# A minibinder against the catalytic subunit of molybdopterin synthase

The surface covered by this binder lay on the molybdopterin synthase catalytic subunit from Dimargaris. It spanned parts of two helices and the neighboring strands and loops, mixing exposed hydrophobic side chains with charged ones. The starting binder, 86 residues long, met it mainly with its third strand and second helix.

Target sequence: MTLSPLPPQSRNDVLLTADTLDFARVINQTRDPAAGAVGSFLGTTRDVFNGQPVEKLEYEAYVPMATKQLHAIIAEARQQWPLHHVSIAHRLGDCPVGEISVVIAVSSAHRQAALHAVEFLIQRLKETVPIWKKEVLGNGTGAWKENLEALAHRHHTPSSC

Starting binder: MKLVFYIEDDGDIPNVLRKMIEPLEKVAEELKDDEEVDLRFKFKNKKGNVKEQFLLSVSKKEIKDYIKFLEELLKRREEEEKKKKQ

Co-folded model of the target and the binder:
């Protein structure tokens, strides 16, 4: 009989890819017998921006830098909630209307930690991760937008209660 | 060591990129090869909306590599702006 193994280690999985995101794999990677919940978020490309039709989004990142920051926000989440596994995938290059640009999945013993951490992670990703975004409008001109997500008007309420 | 740079985001992405590259070059010149820094960029537009970029525990080499990425992005954005103004 072998000695009991150490407790399963929590895993962090981060992926930046030009390929279509396999959201089922990203989510299923977080499953664990000790986790009773998996929370997830899928970000998709909308068909309109400021009254104009959107054809696609284009994402660019320097992968080593964005990867380092993605791991950092996961560490921030683990300081706030007891989590089992965390998986984040973000698409690079073209992301046409309706396609998935980002998948976040978090497993934990109970649903509140997983769901709170997912909300925190998507917020921190948009606030701090150096991924540059270009919105390409349907008129063919390619509108240049701010390359980072803005967090205006969303963080005035305390998290108490 | 933590450094914070404030950048006005006037909606002209080439100008924003130039304003990022300049301080990164200065940090890379001053940083020793075995040192790392935490850098934060805060971008504020006219409405007061704030975005950030964090570059955590970056070395001189990582900063230089990021500058090259930003310079290539700047070139592409400048070419696209010239075609829009024709």

All structures and binding changes described here were computed, not measured, and reflect how a prediction model judged each interface. Each mutant was built from, and compared with, the best design so far, called the incumbent.

## The binder's strands and second helix

In the presence of Val58→Ala, predicted binding appeared unaffected. Valine, in the binder's third strand, had rested against target Met65, whereas alanine only grazed Met65 and Lys68. Binder Tyr66 also left Met65, but binder Glu62 moved against it, perhaps compensating. The edit was not kept.

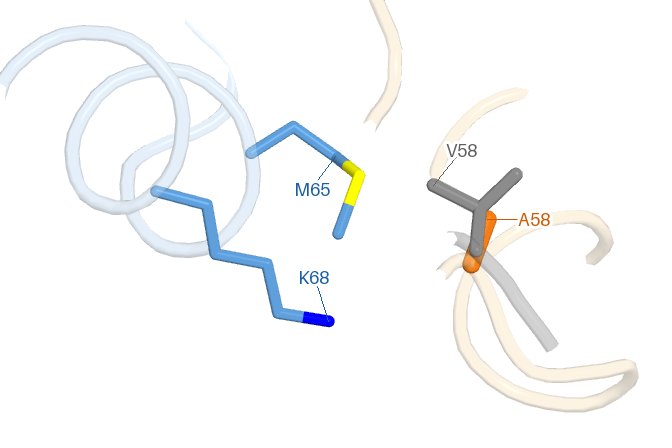
Val58→Ala beside target Met65 and Lys68, with the old side chain gray, the new one orange and target residues blue. In every panel, a dashed line is a polar contact in that particular model; only those that persist from model to model count as bonds in the text.

With Arg77→Lys, predicted binding deteriorated. From the second helix, arginine had formed a salt bridge with target Glu60 and leaned on target Trp144. The shorter lysine paired with target Glu146 instead and lay near the positive charge of target Lys134. In this arrangement the exchange of partners was apparently a poor one, and arginine stayed.

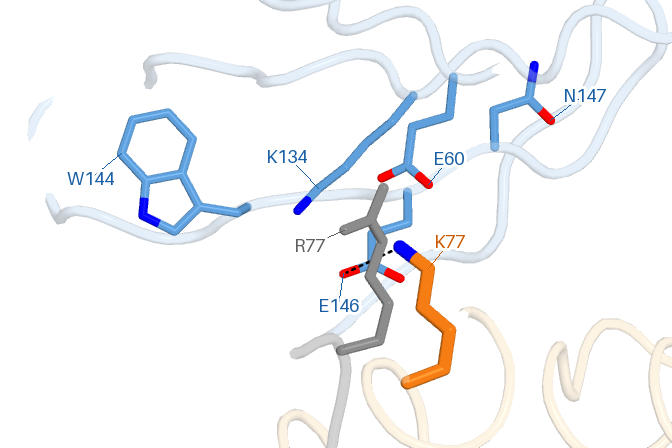
Arg77→Lys with target Glu60, Lys134, Trp144, Glu146 and Asn147.

The mutant combining Phe43→Pro, Val58→Ala and Arg77→Lys was expected to bind far more weakly than the incumbent. The binder shifted, losing the contact between its Phe43 and target Leu148. Ala58 again only brushed the target, and Lys77 touched target Trp144 without bridging to Glu60. Proline suits a strand poorly and may have deepened the loss seen with lysine alone, but it was never tested separately.

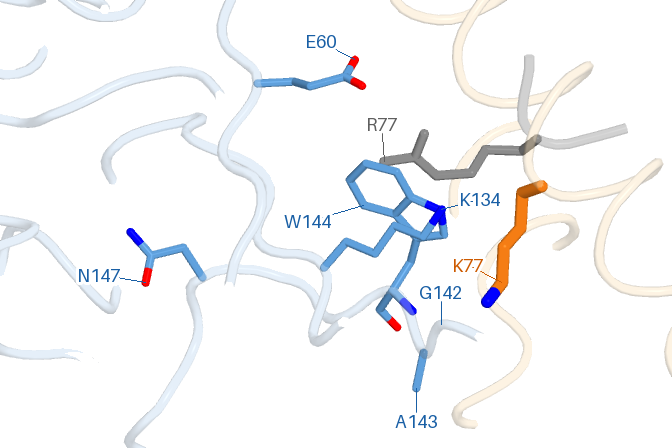
Arg77→Lys in the triple mutant, with target Glu60, Lys134, Trp144 and nearby residues.

The modeled complex suggested that Phe54→Tyr left binding about the same. Either ring, projecting from the third strand, lay against target Gln69 and Thr128, and the backbone hydrogen bond to Thr128 survived. The added hydroxyl found no partner, and phenylalanine was retained.

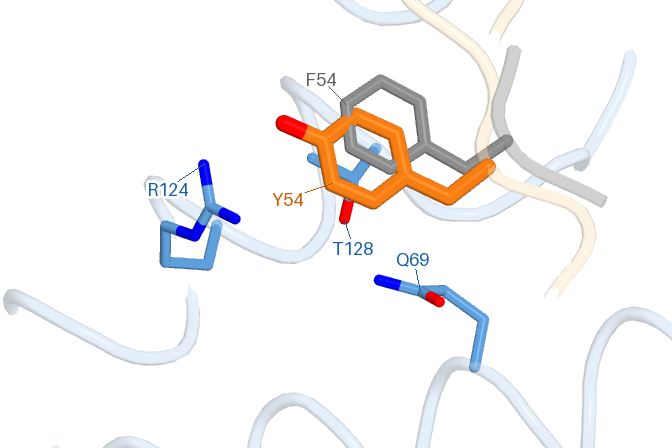
Phe54→Tyr with target Gln69, Arg124 and Thr128.

## Around target Tyr62 and Lys68

The predicted effect of Asp65→Tyr on affinity was detrimental. Aspartate, in the binder's second helix, had both touched target Tyr62 and formed a hydrogen bond with it. The new ring kept the contact without the bond. Either that loss or the extra bulk could have mattered, and the edit was dropped.

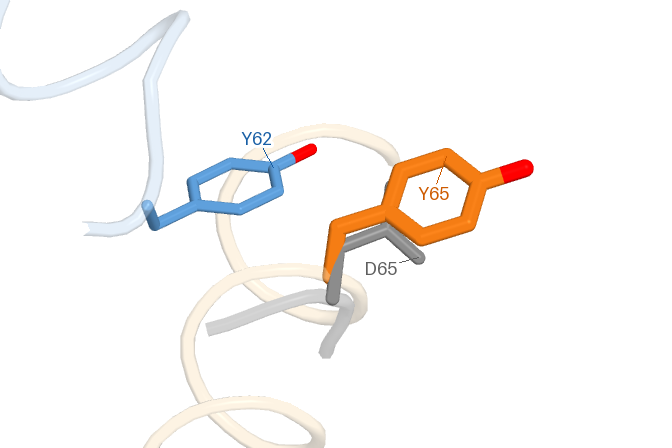
Asp65→Tyr beside target Tyr62.

In the presence of Ser57→Gly, Asp65→Ser and Lys84→Arg, computed binding appeared unchanged. Glycine preserved the hydrogen bond from the binder's backbone to target Lys68, while arginine gave up the contact lysine had made with target Trp144. Serine touched target Tyr62 without a hydrogen bond. That bond therefore looked dispensable, making bulk the likelier problem for tyrosine at binder position 65, although the accompanying edits clouded the comparison. The incumbent stood.

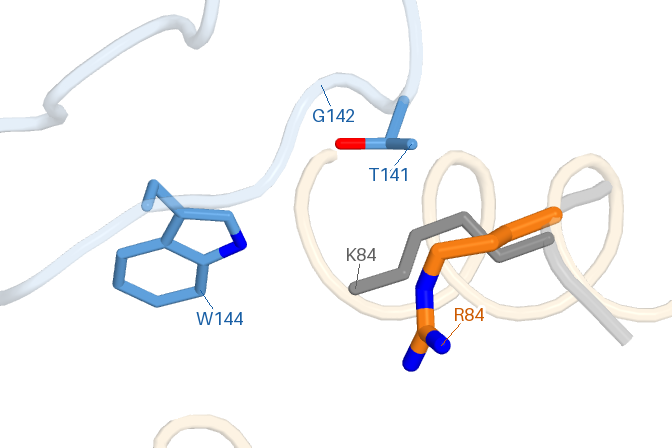
Lys84→Arg with target Thr141, Gly142 and Trp144.

With Glu62→Val, predicted binding declined. This glutamate in the binder's second helix had formed a salt bridge with target Lys68. Valine, short and uncharged, only skimmed target Tyr62 and Met65, and the backbone bond between binder Phe54 and target Thr128 also disappeared. The charge pair seemed to help hold the binder in place, and glutamate remained.

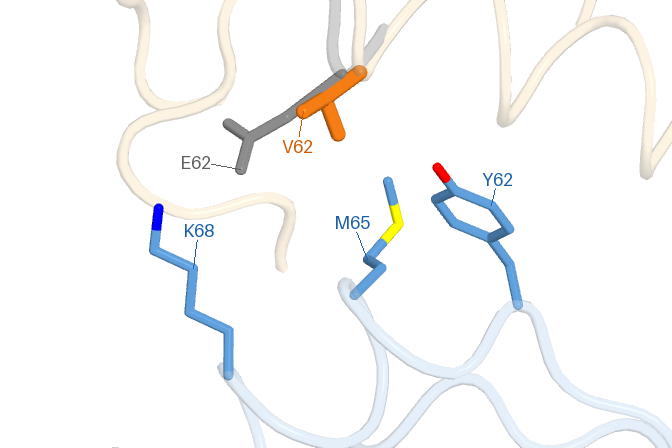
Glu62→Val with target Tyr62, Met65 and Lys68.

## The strand edge and the adjoining helix

The Glu52→Gln mutant was expected to bind more strongly than the incumbent. Glutamate, in the third strand, had shared a backbone hydrogen bond with target Glu127. Glutamine instead bonded to the backbone of target Ile131, and the binder resettled with its Phe54 against target Pro130 and Ile131. Unlike a carboxylate, an amide can donate a hydrogen bond, and removing a negative charge near Glu127 may also have helped. The gain came even though binder Arg40 approached the similarly charged target Arg124. This mutant became the incumbent.

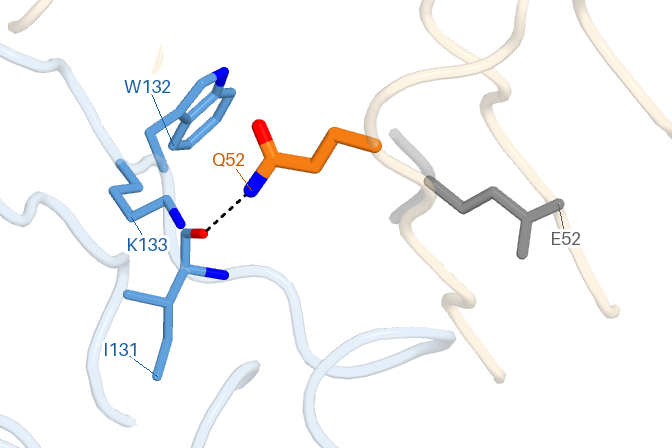
Glu52→Gln with target Ile131, Trp132 and Lys133, the old binder superimposed on the new pose.

The modeled complex suggested that Glu62→Tyr loosened binding greatly. The binder's new ring lay against target Pro64 but could not replace the salt bridge to Lys68. The binder moved, and its Phe54 lost target Ile131. Both a small and a large uncharged replacement had now fared worse, supporting a need for the acid, which was retained.

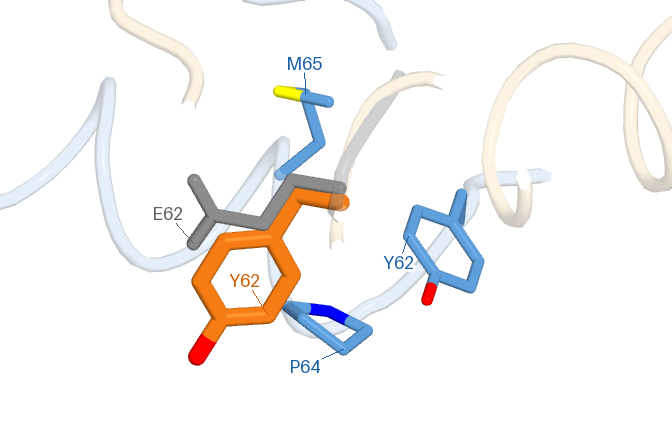
Glu62→Tyr with target Tyr62, Pro64 and Met65, the old binder overlaid on the new pose.

## The surface around target Trp132

The predicted effect of Phe69→Trp on affinity was beneficial. In the incumbent, this second-helix phenylalanine reached only target Ala61 and Tyr62. The larger indole also spanned target Glu60 and Trp132, plausibly filling the space between the target's aromatic rings more completely. As the binder adjusted, its Tyr66 gained a hydrogen bond to Trp132 and its Phe54 reached target Val129. Trp69 was carried forward alongside Gln52.

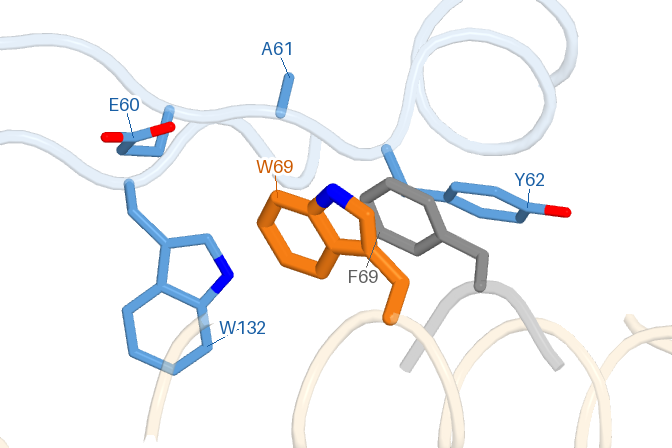
Phe69→Trp with target Glu60, Ala61, Tyr62 and Trp132.

In the presence of Asp9→Val, Gln52→Trp and Arg77→Ser, predicted binding appeared sharply diminished. Valine lost a faint contact between a binder loop and target Trp144. Gln52 had by now only grazed target Ile131 through Lys133, whereas tryptophan pressed against target Trp132, Asn147 and Ala150. Serine surrendered arginine's salt bridges to target Glu58 and Glu60, and the binder shifted. Lost charge pairing or added bulk could have been responsible, but no edit was isolated and none was kept.

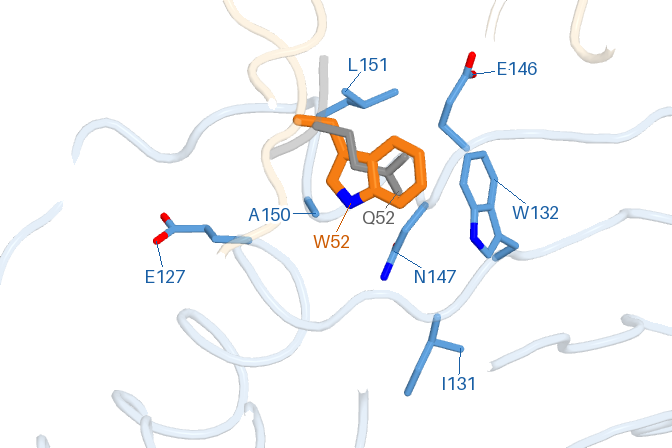
Gln52→Trp with target Ile131, Trp132, Asn147, Ala150 and nearby residues, the old binder superimposed on the new pose.

With Ile13→Met, Glu30→Lys and Arg77→Lys together, predicted binding improved. In the first helix, isoleucine had touched target Lys134 and Trp144, whereas the flexible methionine settled against target Trp132. Position 30 stayed clear of the target before and after. Lys77 kept the salt bridges to target Glu58 and Glu60 without arginine's closeness to target Lys134, so in this altered pose it avoided the difficulties it had met earlier. The credit could not be divided, and all three edits entered the incumbent.

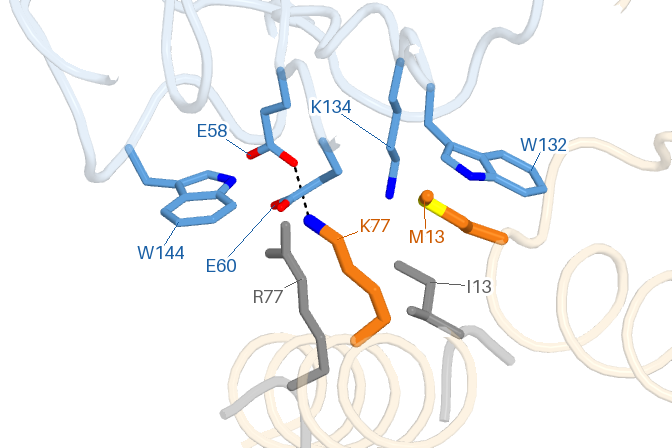
Arg77→Lys and Ile13→Met with target Glu58, Glu60, Trp132, Lys134 and Trp144.

## The charged patch near target Lys134

The Lys77→Gln mutant was expected to bind on par with the incumbent. Glutamine gave up the salt bridges to target Glu58 and Glu60 but formed a hydrogen bond with target Lys134, which also gained a salt bridge to binder Glu80. This mixed patch apparently accepted more than one polar arrangement, with no strict need for a positive charge at position 77. Lysine stayed.

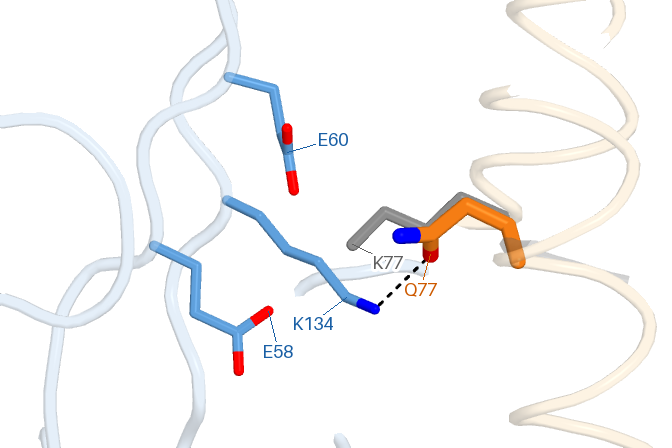
Lys77→Gln with target Glu58, Glu60 and Lys134.

The modeled complex suggested that Glu81→Asn did not change binding. Late in the binder's second helix, glutamate had made only glancing contact with target Lys134, and asparagine made no lasting contact. There seemed little to lose, and the incumbent was unchanged.

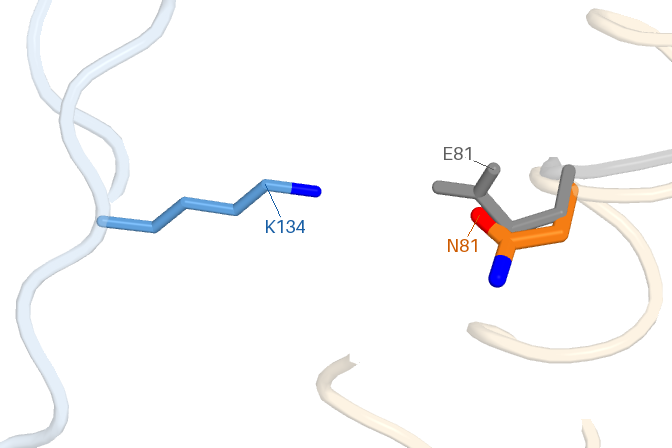
Glu81→Asn near target Lys134.

## Along the third strand

The predicted effect of Leu55→Pro on affinity was detrimental. Binder Leu55 had lain against target Thr128 and shared a backbone hydrogen bond with it. Proline touched target Thr128 and Gln69, but it has no amide hydrogen, and the bond vanished. The binder shifted, gaining a backbone bond from its Gln53 to target Glu127 while its Phe43 left target Trp132. Disturbed backbone pairing was the likely cost, and leucine was kept.

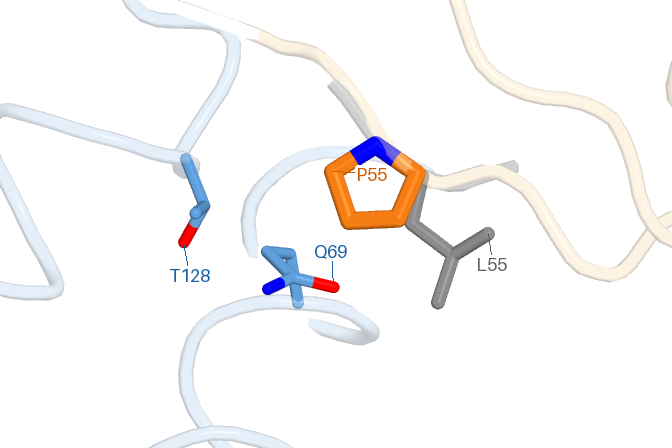
Leu55→Pro with target Gln69 and Thr128, the old binder overlaid on the new pose.

In the presence of Phe54→Tyr, now tested on the changed incumbent, predicted binding appeared diminished. The binder's ring had moved since the earlier test and lay across target Val129, Pro130, Ile131 and Trp132. Tyrosine kept these contacts and added a hydrogen bond to the Ile131 backbone, but the binder moved and its Arg40 lost a bond to the target Glu127 backbone. A hydroxyl tolerated in the earlier setting may have been harder to accommodate here, though the contacts did not settle the matter. Phenylalanine remained.

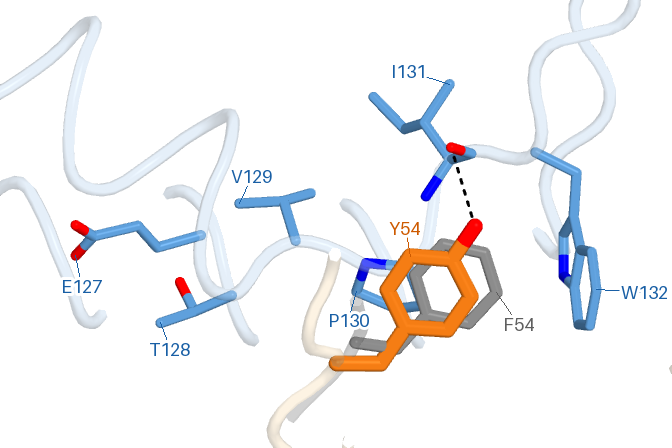
Phe54→Tyr with target residues Glu127 through Trp132.

With Lys51→Asn, predicted binding persisted essentially unchanged. Although this third-strand lysine had touched the target in the starting design, neither it nor asparagine now did so consistently. The binder moved without apparent gain, and the edit was not adopted.

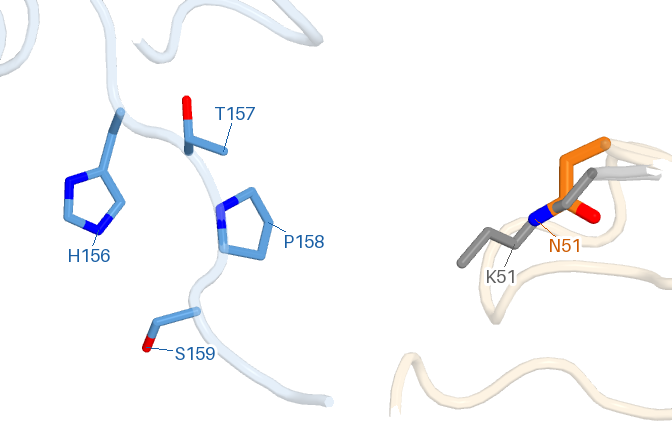
Lys51→Asn with target His156, Thr157, Pro158 and Ser159.

## The interface as a whole

The best design carried Ile13→Met, Glu30→Lys, Glu52→Gln, Phe69→Trp and Arg77→Lys. It was predicted to bind far better than the starting design, and its interface was modeled with confidence.

Final binder: MKLVFYIEDDGDMPNVLRKMIEPLEKVAEKLKDDEEVDLRFKFKNKKGNVKQQFLLSVSKKEIKDYIKWLEELLKRKEEEEKKKKQ

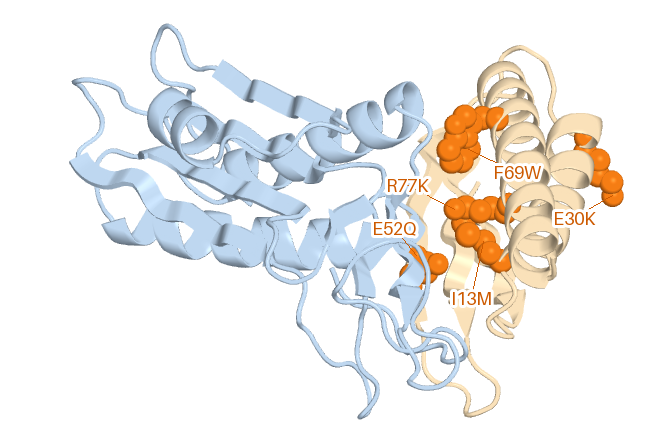
The final complex, with the target pale blue, the binder pale orange and side chains that differ from the start as orange spheres.

The predictions favored a hydrophobic enclosure for target Trp132, supplied by binder Met13, Val16, Leu17, Met20, Phe43, Phe54 and Leu70. They preferred tryptophan at binder position 69, reaching from Trp132 to target Tyr62, with binder Tyr66 bonding to Trp132 alongside. In the third strand, they favored neutral glutamine over glutamate at position 52, an unhydroxylated ring at 54 in the final pose, and a residue at 55 able to pair its backbone with target Thr128.

Among the charges, the clearest preference was for an acid at binder position 62, facing target Lys68. Binder Arg76 paired with target Glu60, while position 77 accepted a long polar side chain whose best identity depended on the pose. Positions 51 and 81 tolerated change, as did 58 in the starting pose. The predictions argued against proline in the contacting strand, a bulky ring at binder position 65, and trading the salt bridge at binder position 62 for hydrophobic contact.